Engineer: The target is the hydrogenase maturation nickel metallochaperone HypA, from an unclassified Microbacterium.

Target sequence: MSRNVQHLDGNALAGVLAELMSTDASSLTITCAHCGAHGDMAEVSVERDAVASIVRCLSCDHTLLVILRDAGGGIRLRFEGTAEIASA

Starting minibinder: SARAARRAVDWIAAAFLAHDANGEPIDEAVVERVMREELEAFARDQGMSDEDAARLIDAAIERGKRILRELGGGNLSPARIREFRRLLLEFFQ

Here is the predicted structure of the unmutated complex.
């Protein structure tokens, strides 16, 4: 049996991003630094397990960022291949 | 496959980032435990024989321990976790 990883879209990020920003996460766009694809945050590919959410470019599957929750409940975004996040 | 290997390495890095976020040191024992877990799943997904899986996993773990030592002799900062990921991907290419 494989690792227990959920496969979701970027709508799964709404709650965690609302903790960091006053802006509705569904109104954000994201640009991949690897392939240049630009699109809605809600449409990114998300792989989530107990320790992290890996956010991937839907076009090239390159990691855009990793979302973590630390022991104090704080949220950390670790960017890997994101060129830009912007409001729509 | 190359995609499956990249995914395994990405999850190794994510586990290290989670350790860092919780203030938990990333030493050789953590490298071995995390890599063994992720690479066992990878080997299973690739349909590898037990013998081939064991050889790959042991070699990759030894490579990971060497990378850890080269990057700082112990714990990895987030920037060093990124470099660990990049160097480990080279092992799979």
């Amino acid at each position: 049996m494989s690792r227990n990883v959920q496969h979701l879209d970027g709508n799964a990020l709404a709650g965690v991003l609302a903790e960091l920003m006053s802006t509705d996460a569904s109104s954000l766009t994201i640009t991949c630094a690897h392939c240049g694809a630009h699109g809605d945050m809600a449409e990114v590919s998300v792989e989530r397990d107990a320790v992290a959410s890996i956010v991937r470019c839907l076009s090239c599957d390159h990691t855009l960022l990793v979302i973590l929750r630390d022991a104090g409940g704080g949220i950390r975004l670790r960017f890997e291949g994101t060129a830009e996040i912007a409001s729509a | 496959s190359a995609r499956a290997a990249r995914r395994a390495v990405d999850w190794i890095a994510a586990a290290f980032l989670a350790h860092d976020a919780n203030g938990e040191p990333i030493d050789e024992a953590v490298v071995e435990r995390v890599m063994r877990e992720e690479l066992e799943a990878f080997a299973r997904d690739q349909g590898m024989s037990d013998e081939d899986a064991a050889r790959l996993i042991d070699a990759a773990i030894e490579r990971g321990k060497r990378i850890l030592r080269e990057l700082g002799g112990g714990n990895l900062s987030p920037a060093r976790i990124r470099e660990f990921r990049r160097l480990l991907l080279e092992f799979f290419q």

Analyst: Every structure and binding effect here, however plausible, is computed rather than measured.

Engineer: Does the binder with R7→E/W11→Y bind more tightly than the starting design, our template?

Analyst: No, predicted binding is far weaker. In the template's first helix, R7 forms a salt bridge with target E47, while W11 hydrogen-bonds to E47 and nestles among target R3, V5, R48, D49, A52 and I54. The candidate has no reliable placement, but glutamate plausibly repels E47, and tyrosine covers less surface than tryptophan.

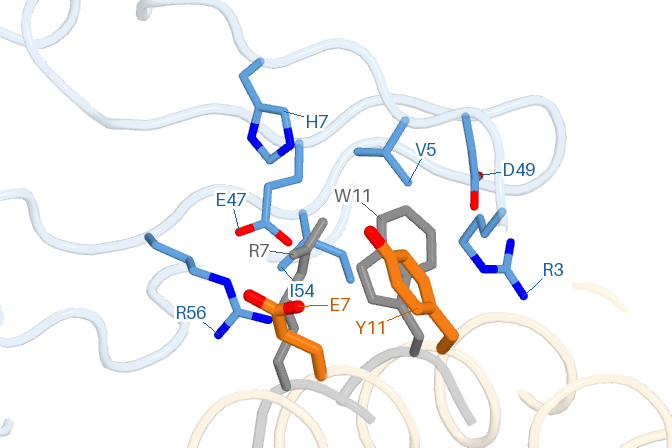
R7→E/W11→Y near target E47, D49 and I54, with old side chains gray, new ones orange and target residues blue. Here and below, any dashes link polar atoms that lie close in one sampled model; the text counts only contacts that most of the models share.

Engineer: Is D10→N/D20→K/E37→D/E38→D better, worse or the same?

Analyst: Far worse, by prediction, with no clear binding position. Binder D10 pairs with target R56 and hydrogen-bonds to T63; E38, on helix 2, pairs with target R3. Binder D20 and E37 only graze the target. Neutralizing D10 or shortening E38 could cost a salt bridge, though neither mutation is isolated.

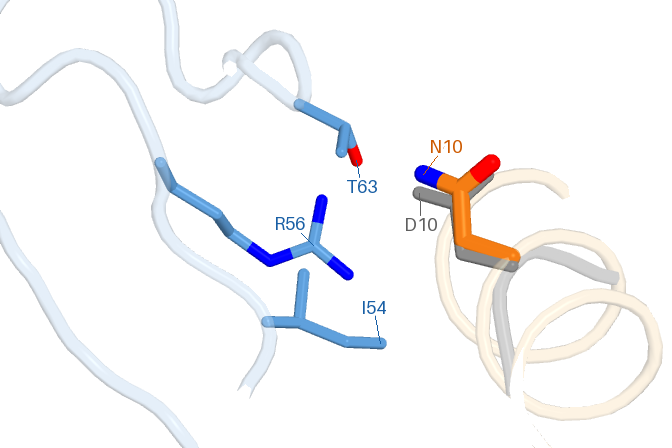
D10→N, overlaid on the template's pose, beside target I54, R56 and T63.

Engineer: Claim: D10→Y/D20→E improves the binder. Agree or disagree?

Analyst: Disagree; it is predicted to bind far worse. The new contacts are uncertain, but a bulky, neutral tyrosine cannot reproduce the salt bridge to target R56. Binder D20 merely brushes target R78, making it the less likely cause.

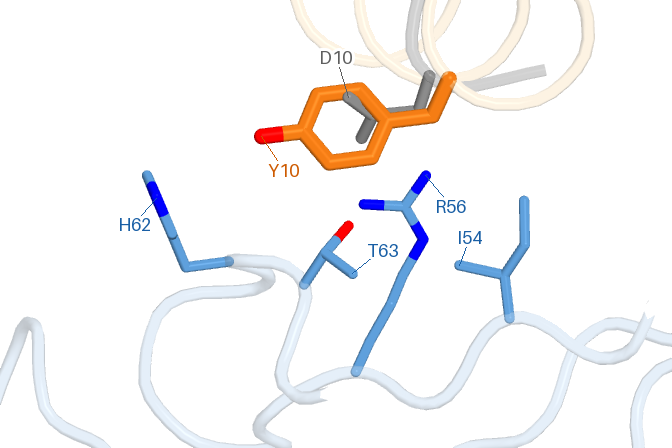
D10→Y beside target R56, H62 and T63.

Engineer: After W11→R/R82→D, how well does it bind?

Analyst: Much less well, the prediction says, and it finds no settled position. Arginine probably fills the tryptophan's site poorly. On helix 4, R82 bonds to the backbone of target F79 and pairs with target E80, which aspartate could repel.

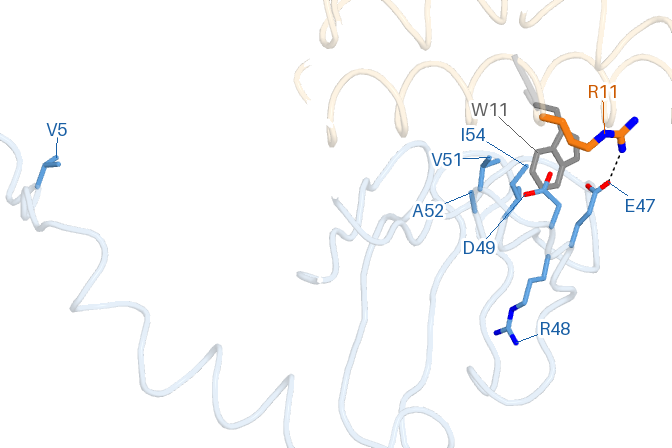
W11→R among target E47, D49 and I54.

Engineer: Does R7→Y/W11→L bind more tightly than the template?

Analyst: No, computed binding is far weaker, and the fit is unresolved. Tyrosine removes the positive charge facing target E47. Leucine stays hydrophobic but lacks tryptophan's broad ring and hydrogen-bond donor, so both links to E47 are probably lost.

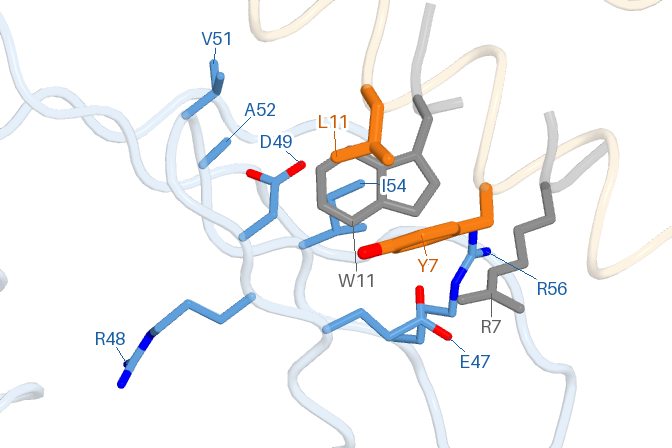
R7→Y/W11→L near target E47, I54 and R56.

Engineer: Is R6→Y/D10→S better, worse or the same?

Analyst: Predicted worse, without a dependable placement. Binder R6, on helix 1, grips both the side chain and backbone of target D61. Tyrosine would relieve its like-charge proximity to target R56, but the mutations together remove the charges that pair with D61 and R56, which likely matters more.

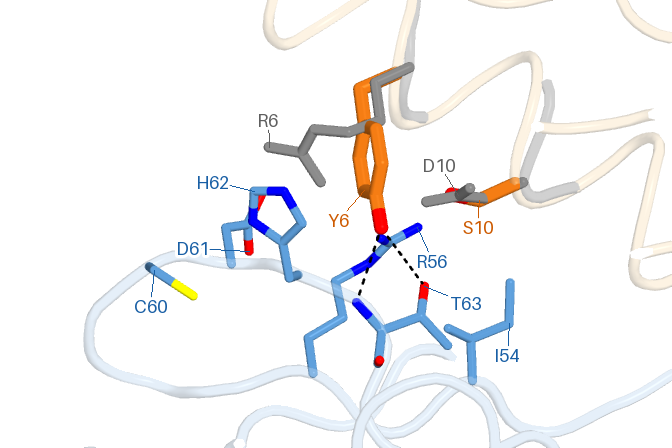
R6→Y/D10→S near target R56, D61 and T63.

Engineer: Claim: D10→Q/A21→I/E38→D/P78→F is a better binder. Agree?

Analyst: Disagree; modelled binding is worse. Binder A21 rests against target D70, and binder P78 against target R78. Both grow larger, while the salt bridges from binder D10 and E38 are put at risk. With the candidate's position uncertain, these effects cannot be separated.

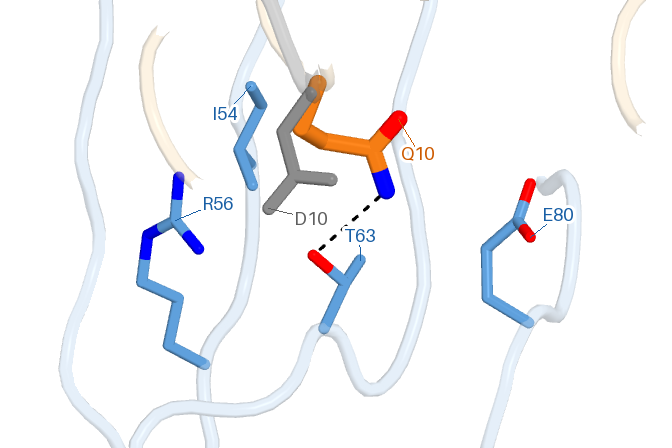
D10→Q with target I54, R56 and T63.

Engineer: After W11→E/A18→L, how well does it bind?

Analyst: Far less well is the expectation, with no trustworthy arrangement. Binder A18 only skims target V51 and L68. The likelier problem is exchanging the large ring for a negative charge beside target E47 and D49.

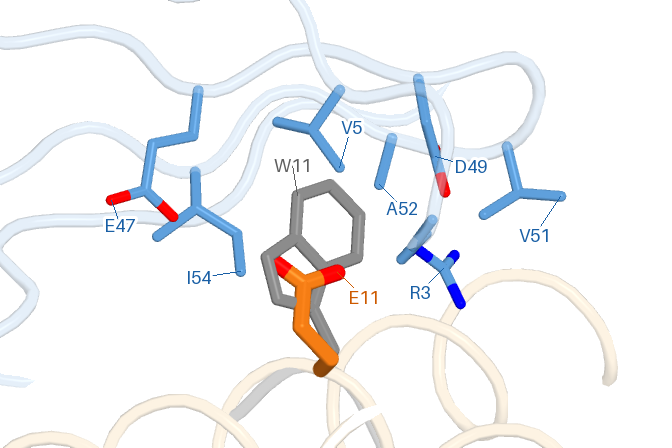
W11→E, overlaid on the template's pose, near target E47, D49 and I54.

Engineer: Does W11→R/L17→R tighten binding?

Analyst: No, predicted binding is far weaker. Binder L17, on helix 1, lies against target V66, L68 and R78, where arginine would meet nonpolar groups and a like charge. The new contacts are unknown, but acidic neighbors may not be enough to make arginine suit position 11.

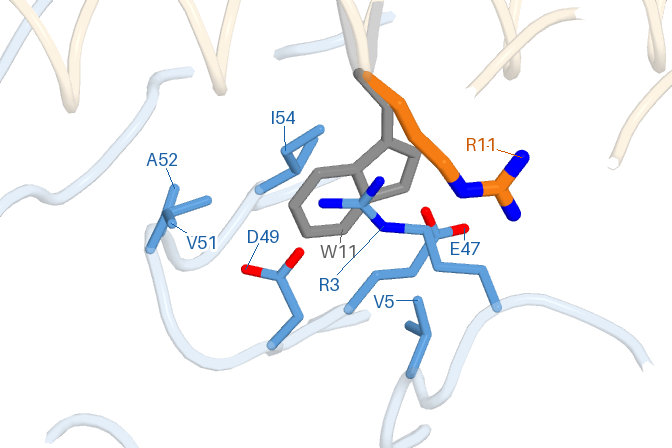
W11→R, overlaid on the template's pose, near target E47, D49 and A52.

Engineer: Is D10→E/W11→Y/L17→V/N22→D better, worse or the same?

Analyst: Far worse in the prediction, with no definite fit. Binder N22 touches target D70 and hydrogen-bonds to the backbone of A71. Each mutation looks conservative, but together they alter reach, bulk and charge along helix 1, possibly disturbing several contacts at once.

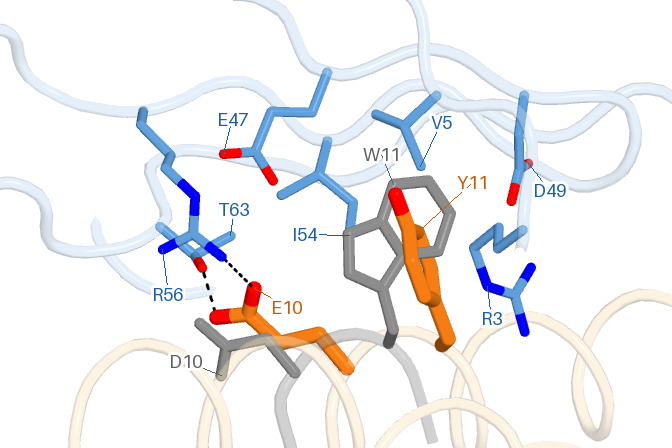
D10→E/W11→Y near target E47, R56 and T63.

Engineer: Claim: D10→N/L17→V/P78→Q/R82→Q beats the template. Agree?

Analyst: Disagree; computed binding is far worse. The charges pairing with target R56 and E80 disappear, valine has less reach toward target L68, and the proline against target R78 is replaced. Any could contribute, since no convincing complex emerges.

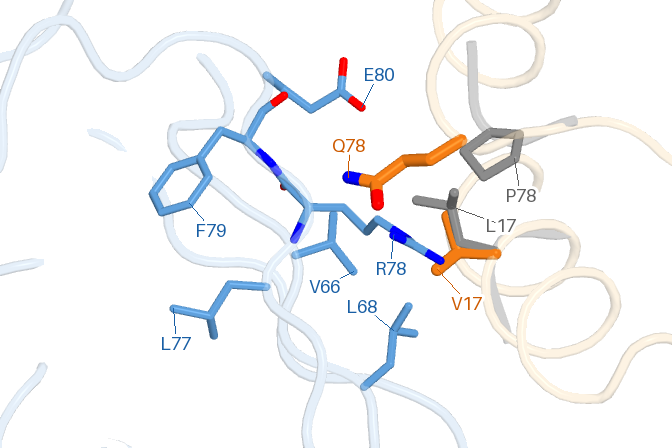
L17→V/P78→Q, overlaid on the template's pose, near target V66, L68 and R78.

Engineer: After W11→V/D20→Y, how well does it bind?

Analyst: Much less well, as modelled, and its placement is doubtful. Valine probably cannot span the tryptophan's site, and its side chain cannot hydrogen-bond to target E47. Tyrosine at the margin, near target R78, evidently does not compensate.

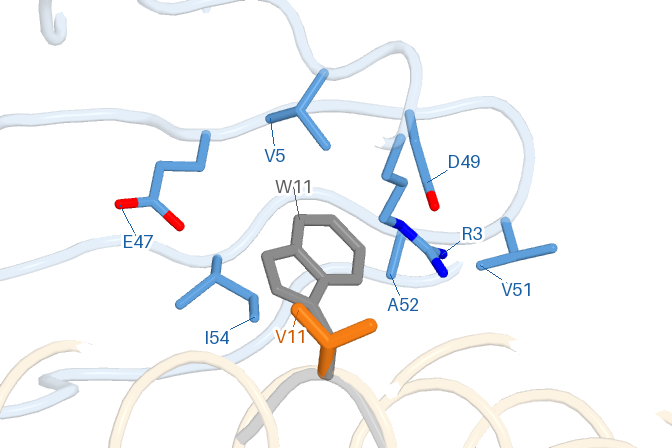
W11→V, overlaid on the template's pose, near target E47, A52 and I54.

Engineer: Does A21→I/E38→Y bind more tightly?

Analyst: Yes, it is predicted to, and it becomes the template. Where alanine met only target D70, isoleucine also reaches L68 and R76, plausibly filling spare room. Binder Y38 trades the salt bridge with target R3 for a hydrogen bond to D49. Either may supply the gain. I21 also appeared in the weaker candidate containing D10→Q, so its accompanying mutations matter.

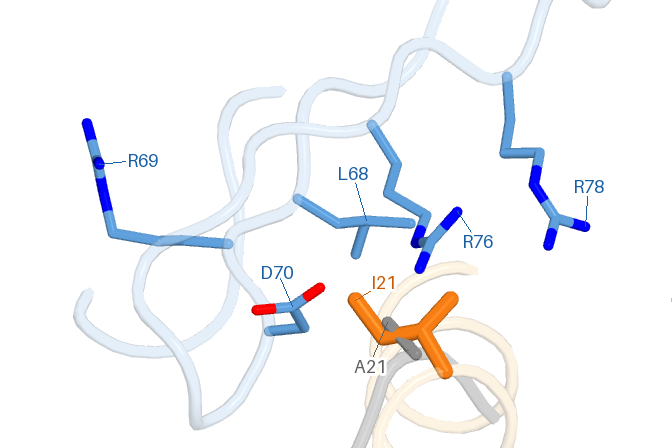
A21→I beside target L68, D70 and R76.

Engineer: On that template, is D10→L/E37→S better, worse or the same?

Analyst: Predicted far worse, with no reliable position. Binder E37 has only glancing contact with target M1 and R3. Suspicion falls on leucine, which can neither pair with target R56 nor hydrogen-bond to T63.

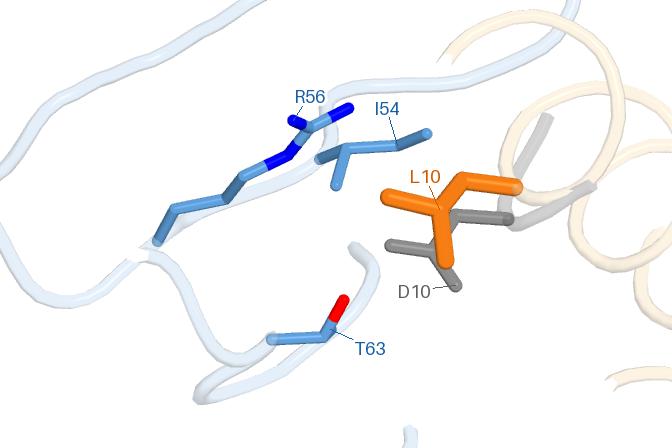
D10→L beside target I54, R56 and T63.

Engineer: Claim: A18→L/E40→D binds better. Agree?

Analyst: Disagree; predicted binding is about equal, so the template stays. Leucine firms up a faint contact with target V51, but binder A14 loses its contact with target I54, perhaps cancelling the benefit. Position 40 makes no lasting contact either way.

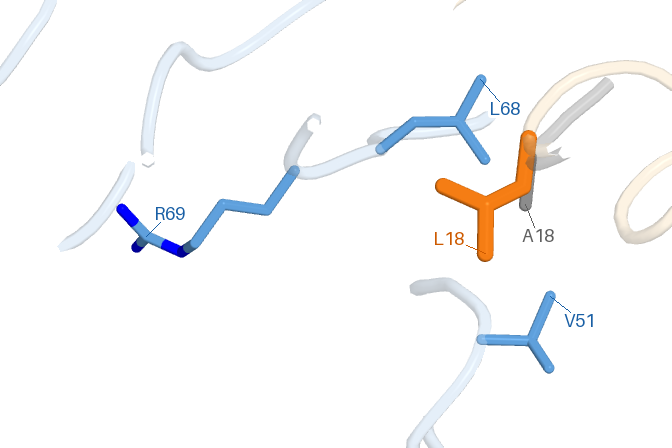
A18→L near target V51, L68 and R69.

Engineer: After A2→R/A15→K/L17→F/R80→E, how well does it bind?

Analyst: Better, by prediction, and all four carry forward. Binder A15 hardly reached target V51, whereas lysine forms a salt bridge with D49. Phenylalanine keeps leucine's contact with target L68 and meets target E80 instead of R78. Elsewhere, binder Y38 gains contact with target S2, and binder A41 and D45 with target M1. Binder positions 2 and 80 hold no steady contact, so K15 and F17 are the likelier contributors.

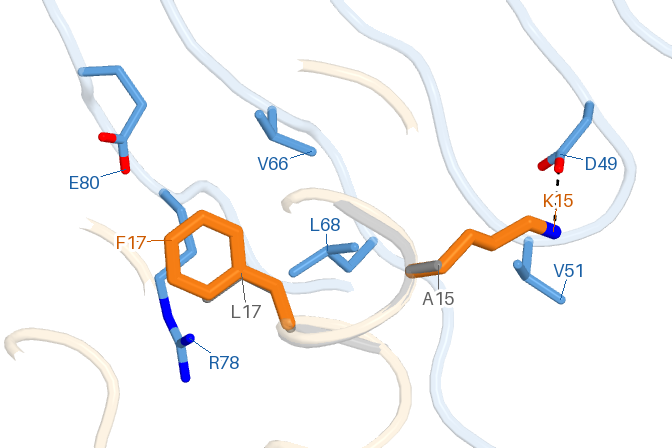
A15→K/L17→F near target D49, L68, R78 and E80.

Engineer: Does R6→K/D10→E bind more tightly than this template?

Analyst: No, predicted binding is far weaker, despite unchanged charges. Binder E10 keeps the bonds to target R56 and T63, and K15 gains contact with target V51. However, K6 only brushes target D61 and H62, losing arginine's salt bridge and backbone hydrogen bond. That suggests arginine's branched tip matters, though the longer glutamate may also carry a cost.

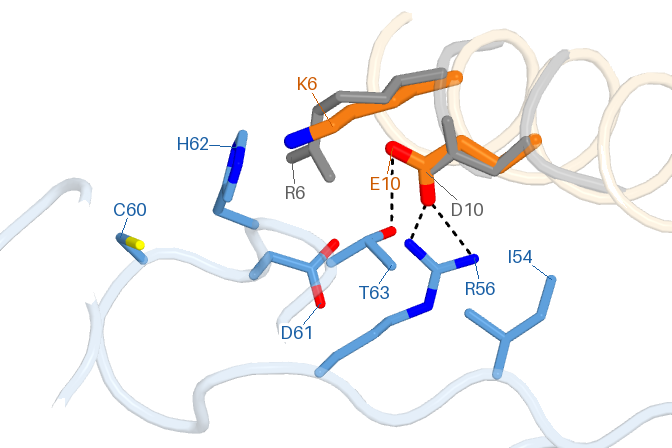
R6→K/D10→E near target R56, D61, H62 and T63.

Engineer: Is E70→Q/R85→H better, worse or the same?

Analyst: Predicted better, and both are kept. Binder position 70, on helix 3, has no stable contact before or after. On helix 4, histidine only grazes target E80, where arginine made a salt bridge. Binder F17 shifts from target E80 to R78, while binder D20 loses its bridge to target R78 and R82 stops resting against target E80. These contacts do not explain the gain.

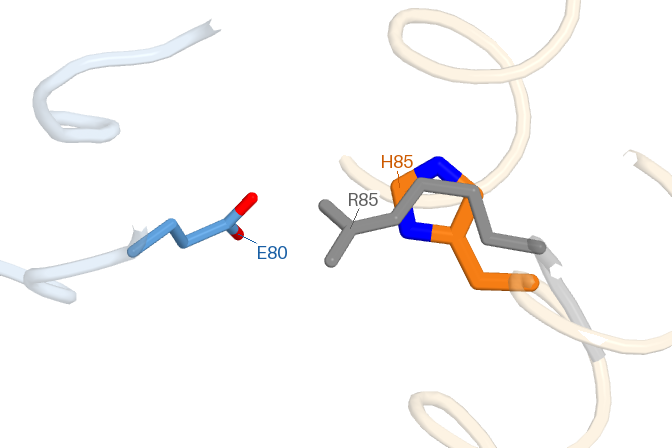
R85→H beside target E80.

Engineer: Which design is best overall?

Analyst: That last candidate, carrying A2→R/A15→K/L17→F/A21→I/E38→Y/E70→Q/R80→E/R85→H. It is predicted to bind far better than the start, with a confidently modelled interface.

Final sequence: SRRAARRAVDWIAAKFFAHDINGEPIDEAVVERVMREYLEAFARDQGMSDEDAARLIDAAIERGKRILRQLGGGNLSPAEIREFHRLLLEFFQ

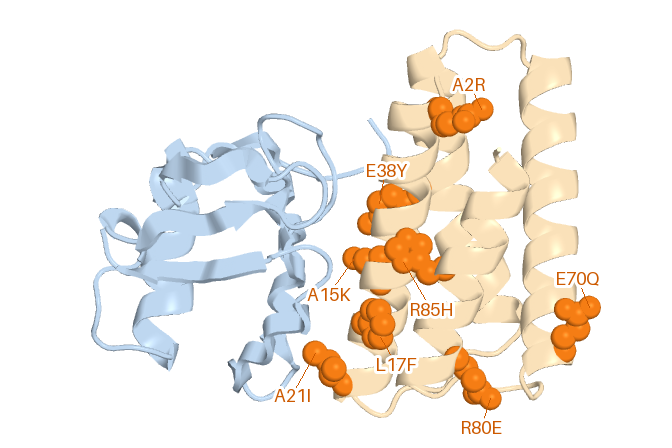
The final complex, with the target pale blue, the binder pale orange and side chains that differ from the start as orange spheres.

Engineer: What does this target want from a binder?

Analyst: The predictions favor an interface carried by helix 1. Its charged end uses binder R3 and R6 against target D61, R7 against target E47 and D61, and a short acid, D10, against target R56 and T63. In the middle, W11 provides a broad ring and a hydrogen bond to target E47, with little A14 against target I54.

Farther along, the favored designs have lysine at 15 for target D49, sizeable hydrophobic residues at 17 and 21 around target L68, and N22 bonding to the backbone of target A71. The gains came in groups, so no single mutation earns the credit.

The predictions argue against replacing binder R6, R7, D10 or W11. Every candidate that does so fares worse, even with similar side chains, although each also carries another mutation.